Side-chain choices in a minibinder against a bacterial GAF domain

How does a small helical protein grip a surface that mixes oily rings, exposed backbone and charged groups? Nonpolar atoms favor burial, while polar atoms need new partners when they give up water. This site on a bacterial GAF domain-containing protein poses that problem for a 71-residue minibinder. All structures and binding outcomes here are predicted by computation rather than measured.

Target sequence: MSSKAAKKKPRAPRVSKKLAKQPEKSVKGKAYATLVAELRSLLKGEYDFIANTANFSALVYNSLPDVNWAGFYFLKDEELVLGPFQGKPACVRIPFGSGVCGFAAKQCETVIVPNVHEFPGHIACDVASNSEIVIPLFDGERVLGVFDVDSPTLKRFDDQDAEGLNELVTVLVAHEEGLDQ

Starting binder: QSLEYYEREFKEFVEAYNARLAEFAAANPDLSPQQANAAVQGEEMPDMYYFYRLMTKLRKLRAARGEDDDQ

Co-folded model of the target and the binder:
């Protein structure tokens, strides 16, 4: 009796327009693709966490228009503690669950704030900042901290910034974990 | 619901929260402004999640002006 093995060929590849990333079609998407390549070059062969997060902050601060602060806060016990950054001096410690950064860390979710002065309980570390985006650093098991970017321009950050900055943070975290060696 | 509805809900939430925070801070003068807000925000975390969803809804509605994007 011959084998009853049926043909098991997938019918058609499915292409979803909603799944397609199109960095080459937008100016912002193209800028982030360039930044990802530059970050990978800066990280190559360097494994010191402080050096890499310092260069990450400098790259973002100097490459994105209308940014007046970019930097890290690392979760230590019940606080987010200031890490490497660019811009004016900032709050050193943010209690866990406080403000935009505390909310983003606790939800493990990127947070876009079009106007920081309308965020409940907002307390400015720099009165020149008007909008903000916060990206959590997640290693697959726990939140390590956040990357925070401020702008003096209202509504500076959108979903394309969230996508681009999340990709940059993902590259950094993967490098620090040795996943891109 | 209309954009004006969500804008009103957003404004009312912020005003109520900041009024609550001002009362709490006055009752706890030894706390820094950040410590006072951490305490209030911690009590209000479910409402803060709702607020963030509201803020995100408003952002996307405003961005979708002139687009046929029914979410």
């Amino acid at each position: 009796m011959s084998s009853k093995a049926a043909k098991k060929k997938p019918r058609a590849p499915r292409v979803s327009k909603k799944l397609a990333k199109q960095p080459e079609k937008s100016v912002k998407g193209k800028a982030y693709a360039t930044l990802v390549a530059e970050l990978r070059s800066l990280l190559k062969g360097e494994y010191d966490f402080i050096a890499n997060t310092a260069n990450f902050s400098a790259l973002v601060y100097n490459s994105l228009p209308d940014v007046n602060w970019a930097g890290f806060y690392f979760l230590k016990d019940e606080e987010l503690v200031l890490g490497p950054f660019q811009g004016k001096p900032a709050c050193v410690r943010i209690p866990f669950g406080s403000g935009v950064c505390g909310f983003a860390a606790k939800q493990c979710e990127t947070v876009i704030v079009p106007n920081v002065h309308e965020f409940p309980g907002h307390i400015a570390c720099d009165v020149a900042s008007n909008s903000e985006i916060v990206i959590p650093l997640f290693d697959g098991e726990r939140v390590l901290g956040v990357f925070d970017v401020d702008s003096p321009t209202l509504k500076r950050f959108d979903d394309q910034d969230a996508e681009g900055l999340n990709e940059l943070v993902t590259v950094l975290v993967a490098h620090e974990e040795g996943l891109d060696q | 619901q209309s954009l004006e509805y969500y804008e009103r809900e957003f404004k009312e939430f912020v005003e109520a929260y900041n009024a609550r925070l001002a009362e709490f801070a006055a009752a706890n003068p030894d706390l820094s402004p950040q410590q006072a807000n951490a305490a209030v925000q911690g009590e209000e975390m479910p409402d803060m999640y709702y607020f963030y969803r509201l803020m995100t809804k408003l952002r996307k509605l405003r961005a979708a002006r002139g687009e046929d994007d029914d979410q």

Every substitution is in the binder. Each mutant is made from, and compared with, the working design, meaning the best one so far.

Problem: What does Asn37Ala + Met48Trp + Arg53Lys, all in helix 2, do to the starting binder?

Solution: The mutant is predicted to bind far more weakly and is dropped. Originally, binder Met48 rests against target Phe103, Phe119 and Pro120, binder Asn37 meets target Gly121, and binder Arg53 grazes target Glu109. Tryptophan may be too bulky for the methionine's place, but the mutant cannot be positioned reliably, so the cause is uncertain.

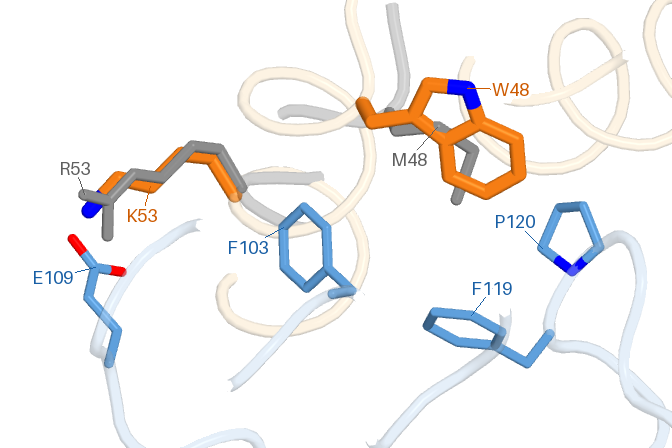
Met48Trp + Arg53Lys, with old side chains gray, new ones orange, and target Phe103, Glu109, Phe119 and Pro120 blue. Only one of the repeated predictions is pictured each time, with dashes for its possible hydrogen bonds; a bond that most other predictions lack is treated as absent in the text.

Problem: How does Tyr17Arg + Phe51Ile + Arg59Gln, spanning helices 1 and 2, fare?

Solution: The modelled interface deteriorates severely, so the starting binder stays. Its Tyr17 covers target Pro120 and Gly121, its Phe51 covers target Phe119 and Pro120, and its Arg59 forms a salt bridge with target Asp159. No dependable arrangement emerges for the mutant. Removing aromatic surface and that bridge together plausibly costs too much.

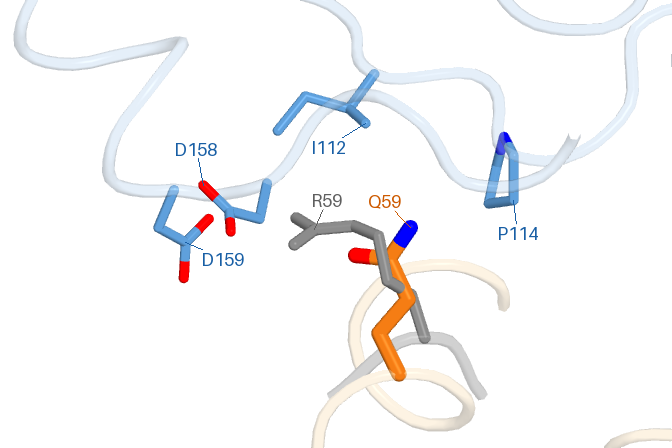
Arg59Gln, with the mutant laid onto the earlier design's pose, beside target Ile112, Pro114 and Asp159.

Problem: What follows from Tyr52Ile alone, in helix 2?

Solution: This mutant is predicted to bind more tightly and becomes the working design. The tyrosine touches target Phe103 and Val111 and hydrogen-bonds to the backbone of target Thr110 and Ile112. Isoleucine gives up those bonds, keeps the packing and adds target Phe119, while binder Met45 gains target Gln107. Its compact, branched shape apparently suits this aromatic patch better.

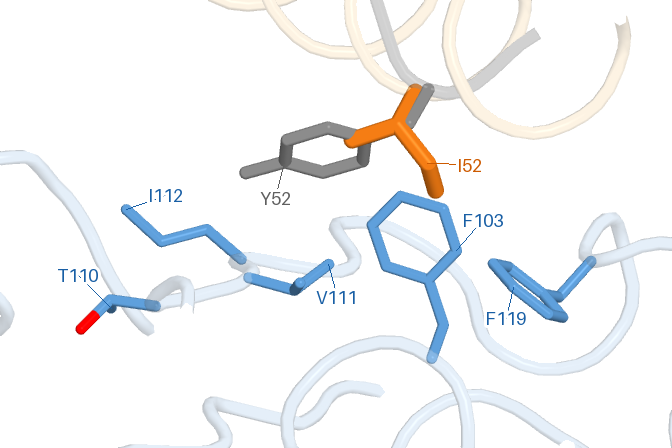
Tyr52Ile among target Phe103, Thr110, Val111, Ile112 and Phe119.

Problem: How does helix 2 respond to Tyr49Arg + Phe51Leu + Ile52Tyr?

Solution: The combination is predicted to be very harmful and is discarded. Binder Arg49 lies against target Gln107, but neither Leu51 nor the restored Tyr52 of the binder reaches target Phe119. Binder Phe13 also loses target Pro120, and binder Met45 loses target Phe103 and Lys106. Thinner coverage of the target's rings is a likely cause, though no single substitution can be blamed.

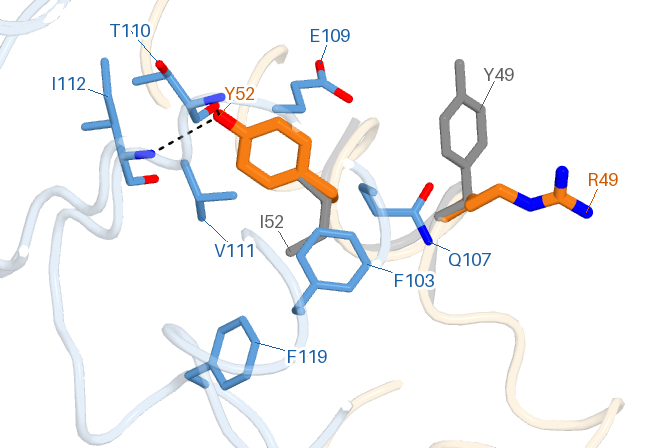
Tyr49Arg + Ile52Tyr near target Phe103, Gln107, Val111, Ile112 and Phe119.

Problem: What is expected of Gln35Met + Arg59Glu + Asp70Ser, in helix 2 and the tail loop?

Solution: The mutant is predicted to bind much more weakly and is not kept. Binder Glu59 touches target Pro114 and Lys155, but lacks the arginine's packing with target Ile112 and its salt bridge to target Asp159. Binder Met35 settles against target Pro95, and position 70 stays unengaged. The charge reversal near an acidic target residue is the leading suspect.

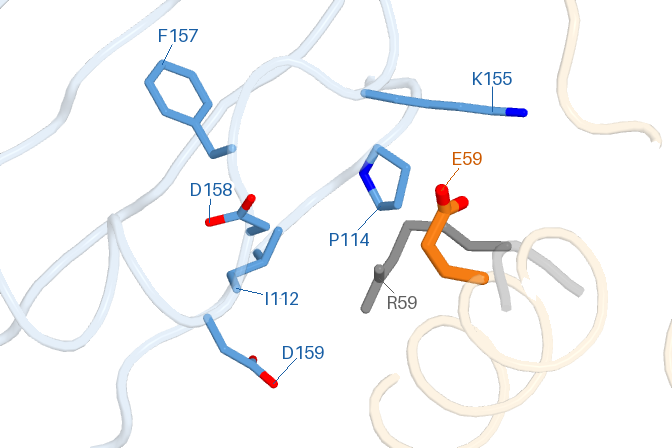
Arg59Glu with target Ile112, Pro114, Lys155 and Asp159.

Problem: What happens with Phe13Ser + Gln34Val + Gln41Ser, across both helices?

Solution: The modelled interface deteriorates, and the working design stands. Binder Val34 preserves contact with target Pro95 and Ile123, but neither serine holds on to the target. Gone are the phenylalanine's packing against target Pro120 and the hydrogen bonds from binder Gln41 to the backbone of target Gly97 and Gly99. Serine is probably too short for either job.

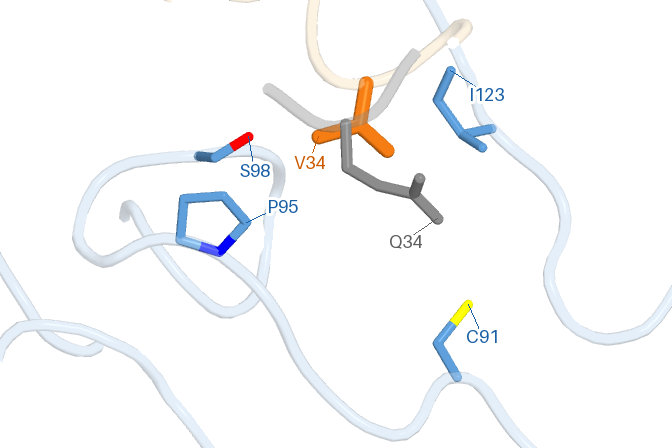
Gln34Val beside target Cys91, Pro95, Ser98 and Ile123.

Problem: Does Asn37Gln + Lys60Gln + Asp70Tyr, in helix 2 and the tail, change the prediction?

Solution: It is predicted to be harmful and is set aside. Binder Gln37 still meets target Gly121 but lacks the hydrogen bond that asparagine now makes to target Ser98. Binder Gln60, being neutral, forfeits the lysine's salt bridge to target Asp159. Binder Tyr70 finds target Asp66, Thr153 and Arg156, which seemingly fails to repay the losses along helix 2.

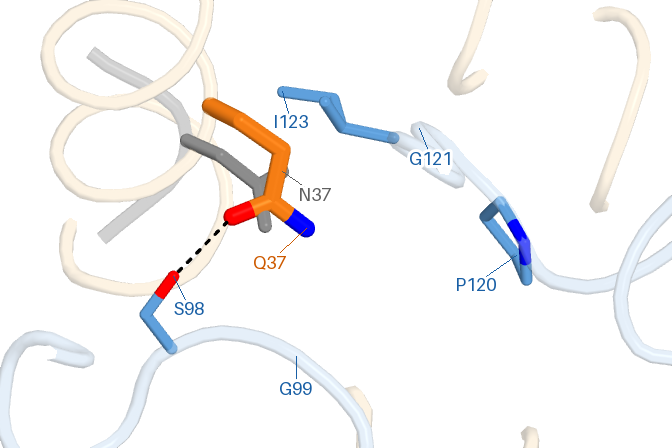
Asn37Gln near target Ser98, Gly99, Pro120 and Gly121.

Problem: What is the effect of Asn18Tyr + Met55Val + Lys60Ala, in helices 1 and 2?

Solution: This mutant is predicted to bind far more weakly and is dropped. In the working design, Asn18 hydrogen-bonds to the backbone of target Gly121, Met55 lies on target Val113, Pro114 and Phe119, and Lys60 pairs with target Asp159. All of these anchors may suffer, but without a trustworthy placement the mutant's contacts remain unknown.

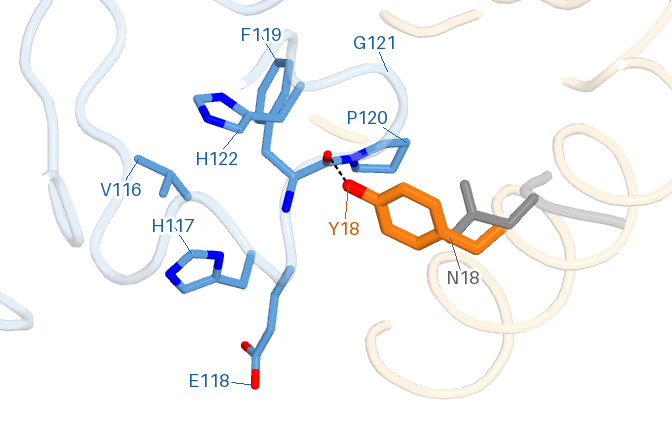
Asn18Tyr beside target Glu118, Phe119, Pro120, Gly121 and His122.

Problem: What comes of Tyr49Trp alone, in helix 2?

Solution: The mutant is predicted to bind more weakly, so tyrosine stays. The tyrosine only brushes target Phe103, Gln107 and Glu109, whereas tryptophan presses on target Phe103 and hydrogen-bonds to target Gln107. However, binder Met48 loses target Pro120 and binder Ile52 loses target Val111. The larger ring may gain its own contacts by unseating its neighbors.

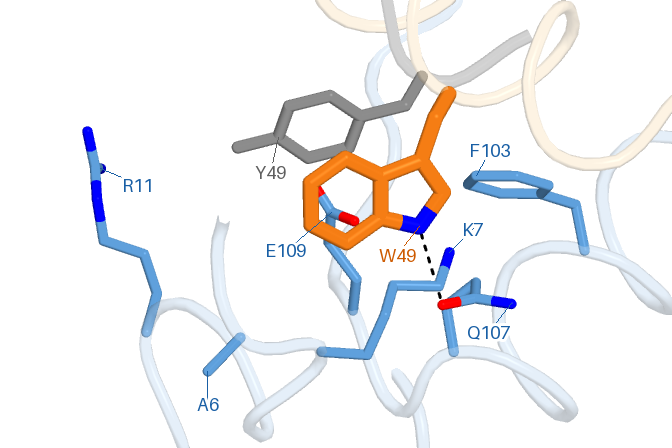
Tyr49Trp with target Phe103, Gln107 and Glu109.

Problem: How does Val14Leu + Ile52Leu + Arg53Met, involving both helices, compare?

Solution: The modelled interface deteriorates, and none of these is kept. Binder Leu14 adds target Glu118, and binder Tyr49 engages target Gln107. Yet binder Leu52 retains only target Phe103, letting go of Val111 and Phe119, and binder Met53 cannot make the arginine's salt bridge to target Glu109. Either the altered branching or the missing charge could outweigh the gains.

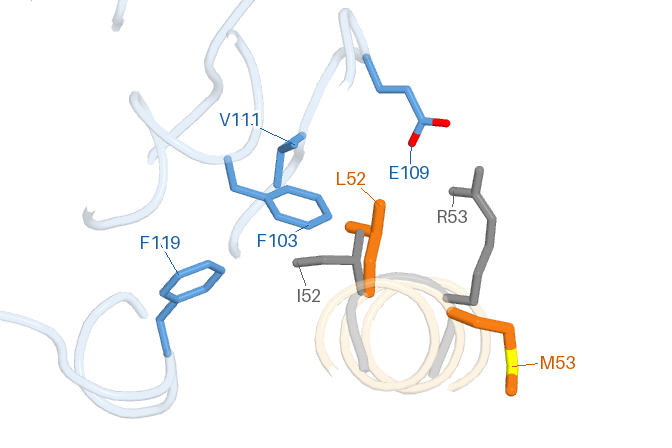
Ile52Leu + Arg53Met among target Phe103, Glu109, Val111 and Phe119.

Problem: What does Met48Phe + Tyr49Leu + Arg59His do along helix 2?

Solution: The set is predicted to be severely harmful and is discarded. Binder Phe48 keeps the methionine's partners, and binder Leu49 rests on target Phe103 and Gln107. Binder His59 holds target Pro114 and hydrogen-bonds to the backbone of target Phe157, but loses target Ile112 and the bridge to Asp159. Shorter and mostly uncharged, histidine is probably a poor stand-in for this arginine.

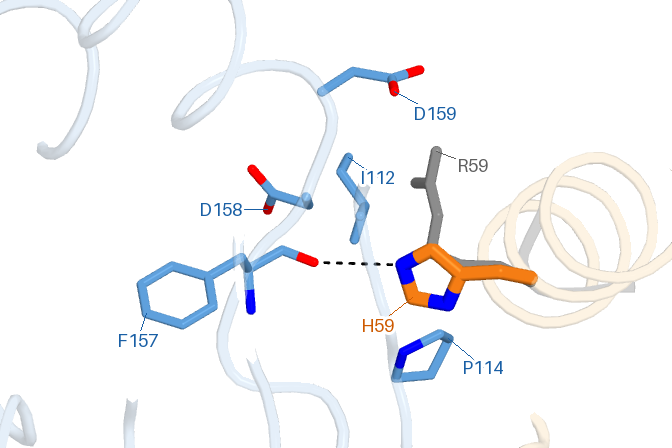
Arg59His near target Ile112, Pro114, Phe157 and Asp159.

Problem: What results from Asp47Ser + Tyr49Arg + Glu67Asp, in helix 2 and the tail?

Solution: The modelled interface improves, and all three enter the working design. Binder Arg49 settles onto target Phe103 and Gln107, which tyrosine only skims, although binder Ile52 loses target Val111. Positions 47 and 67 have no lasting target contact before or after. Arginine's flexible chain may fit more easily than tryptophan's rigid rings, but its share is not isolated. Its earlier poor showing may reflect the substitutions that came with it.

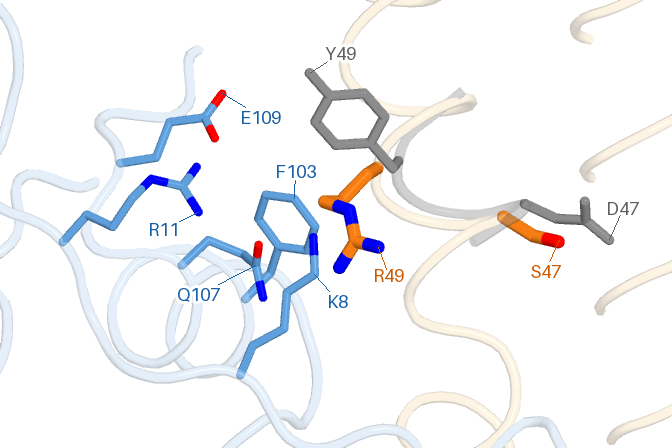
Asp47Ser + Tyr49Arg with target Phe103, Gln107 and Glu109.

Problem: How does Met55Tyr + Asp68Asn + Asp70Leu, also in helix 2 and the tail, turn out?

Solution: It is predicted to bind more weakly and is not adopted. Binder Tyr55 keeps target Val113, Pro114 and Phe119 and adds hydrogen bonds to target Glu118 and the backbone of target Asn115. Binder Asn68 meets target Lys155 and binder Arg62 pairs with target Glu118, while binder Ala38 loses target Pro95. These changes, mostly gains, do not explain the result.

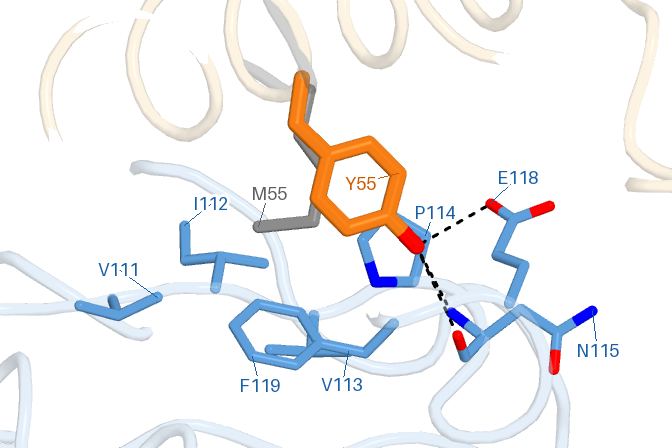
Met55Tyr beside target Val113, Pro114, Asn115, Glu118 and Phe119.

Problem: What about Met55Phe by itself?

Solution: The modelled interface deteriorates sharply, so methionine remains. Phenylalanine touches target Val113 and Pro114 but misses Phe119, and a new salt bridge from binder Arg62 to target Glu118 does not rescue it. Together with the tyrosine mutant, this suggests that a pliable chain follows the surface here better than a flat ring.

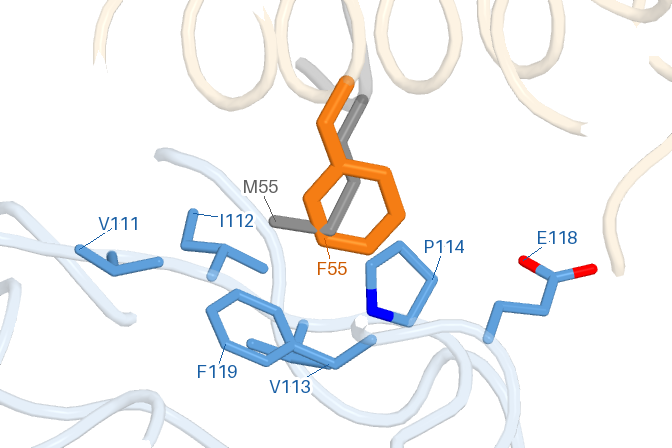
Met55Phe among target Val113, Pro114, Glu118 and Phe119.

Problem: What follows from Glu15Ala, in helix 1?

Solution: The substitution is predicted to be harmless but no real help, and the working design keeps glutamate. Neither side chain has a steady partner on the target, which probably explains the indifference.

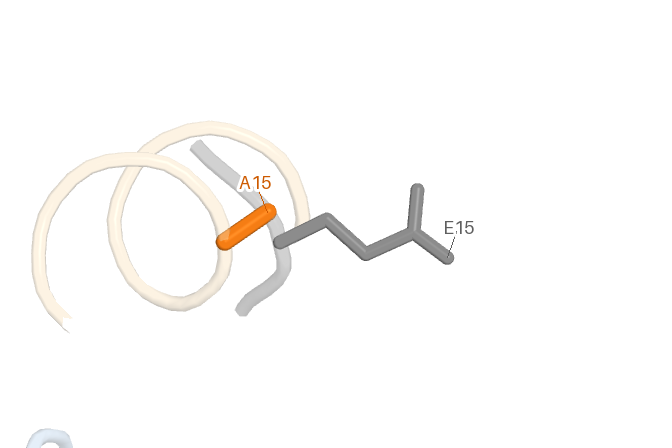
Glu15Ala, with no target residue close enough to be drawn.

Problem: What is expected of Asn37Met + Gln41Phe + Asp68Lys, in helix 2 and the tail?

Solution: The mutant is predicted to bind much more weakly and is dropped. Binder Met37 touches target Gly121, binder Phe41 covers target Gly97, Ser98 and Phe103, and position 68 stays free. The hydrogen bonds to target Ser98 and the backbone of target Gly97 and Gly99 disappear. Covering these polar groups without offering them partners is likely costly.

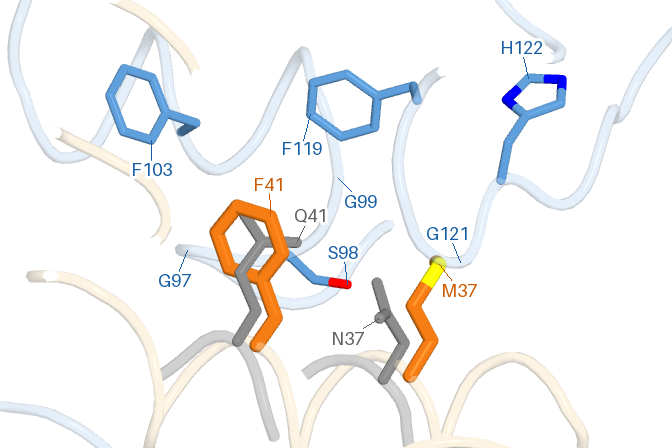
Asn37Met + Gln41Phe near target Gly97, Ser98, Gly99, Phe103 and Gly121.

Problem: How does Ala38Trp + Glu44Gln + Asp68Trp, in the same two segments, fare?

Solution: It is predicted to be very harmful, leaving the working design unchanged. Binder Trp38 adds target Ile94 to the alanine's partners, Pro95 and Ser98, while the other two positions remain unengaged. Binder Val14 loses target Pro120, binder Gln34 loses target Ile123, and the hydrogen bond of binder Asn37 moves from target Ser98 to the Gly121 backbone. The big ring may wedge the binder out of position.

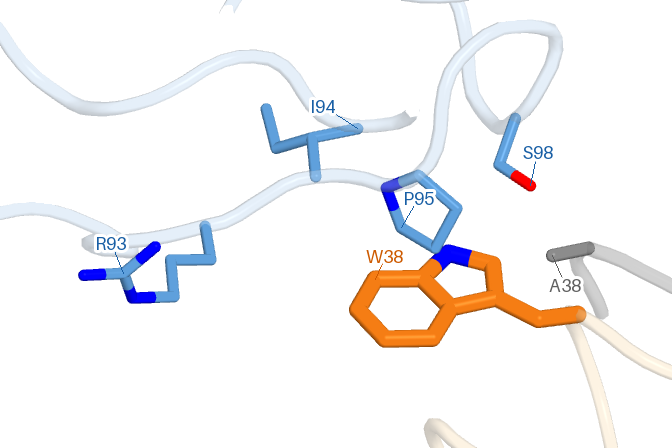
Ala38Trp with target Arg93, Ile94, Pro95 and Ser98.

Problem: What happens with Tyr5Phe + Gly42Asp + Leu54Val, across both helices?

Solution: The combination is predicted to be helpful and is carried forward. Where glycine makes no contact, binder Asp42 forms a salt bridge with target Lys106, which binder Met45 no longer touches. Positions 5 and 54 stay off the target. The new charge pair is the likeliest reason, though effects within the binder cannot be excluded.

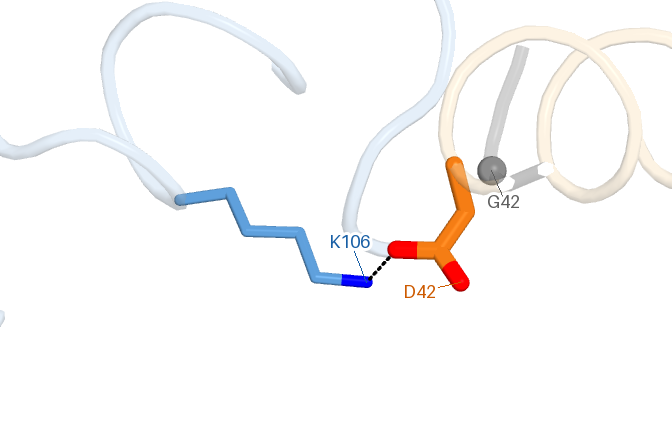
Gly42Asp beside target Lys106.

This last mutant is the best overall and is predicted to bind far more tightly than the starting binder, with a confidently modelled interface. It carries Tyr5Phe + Gly42Asp + Asp47Ser + Tyr49Arg + Tyr52Ile + Leu54Val + Glu67Asp.

Final binder: QSLEFYEREFKEFVEAYNARLAEFAAANPDLSPQQANAAVQDEEMPSMRYFIRVMTKLRKLRAARGDDDDQ

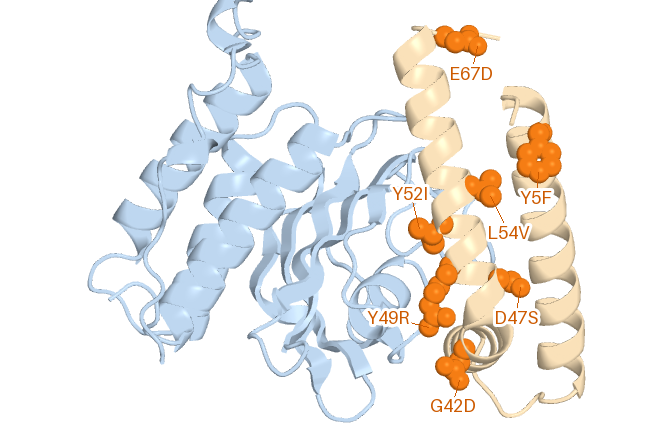
The whole final complex, with the target pale blue, the binder pale orange, and side chains that differ from the start as orange spheres.

The predictions favor a well-fitted nonpolar center over target Phe103, Phe119 and Pro120. The binder supplies it through Met45, Met48, Phe51, Ile52 and Met55 on helix 2, with the rings of Phe13 and Tyr17 on helix 1. Single substitutions give the clearest preferences: isoleucine over tyrosine at 52, methionine over phenylalanine at 55, and no tryptophan at 49.

Around that center, the predictions favor matched polar partners, although this evidence comes from combined substitutions. The amides of binder Asn18, Asn37 and Gln41 serve the target's glycine-bearing loops, and binder Arg49 hydrogen-bonds to target Gln107. Positive side chains at binder positions 59 and 60 face target Asp159, and a negative one at 42 faces target Lys106. The models generally disfavor removing those amides or charges and putting tryptophan at 38 or 48. Extra contacts alone do not promise tighter predicted binding, especially when they displace existing ones.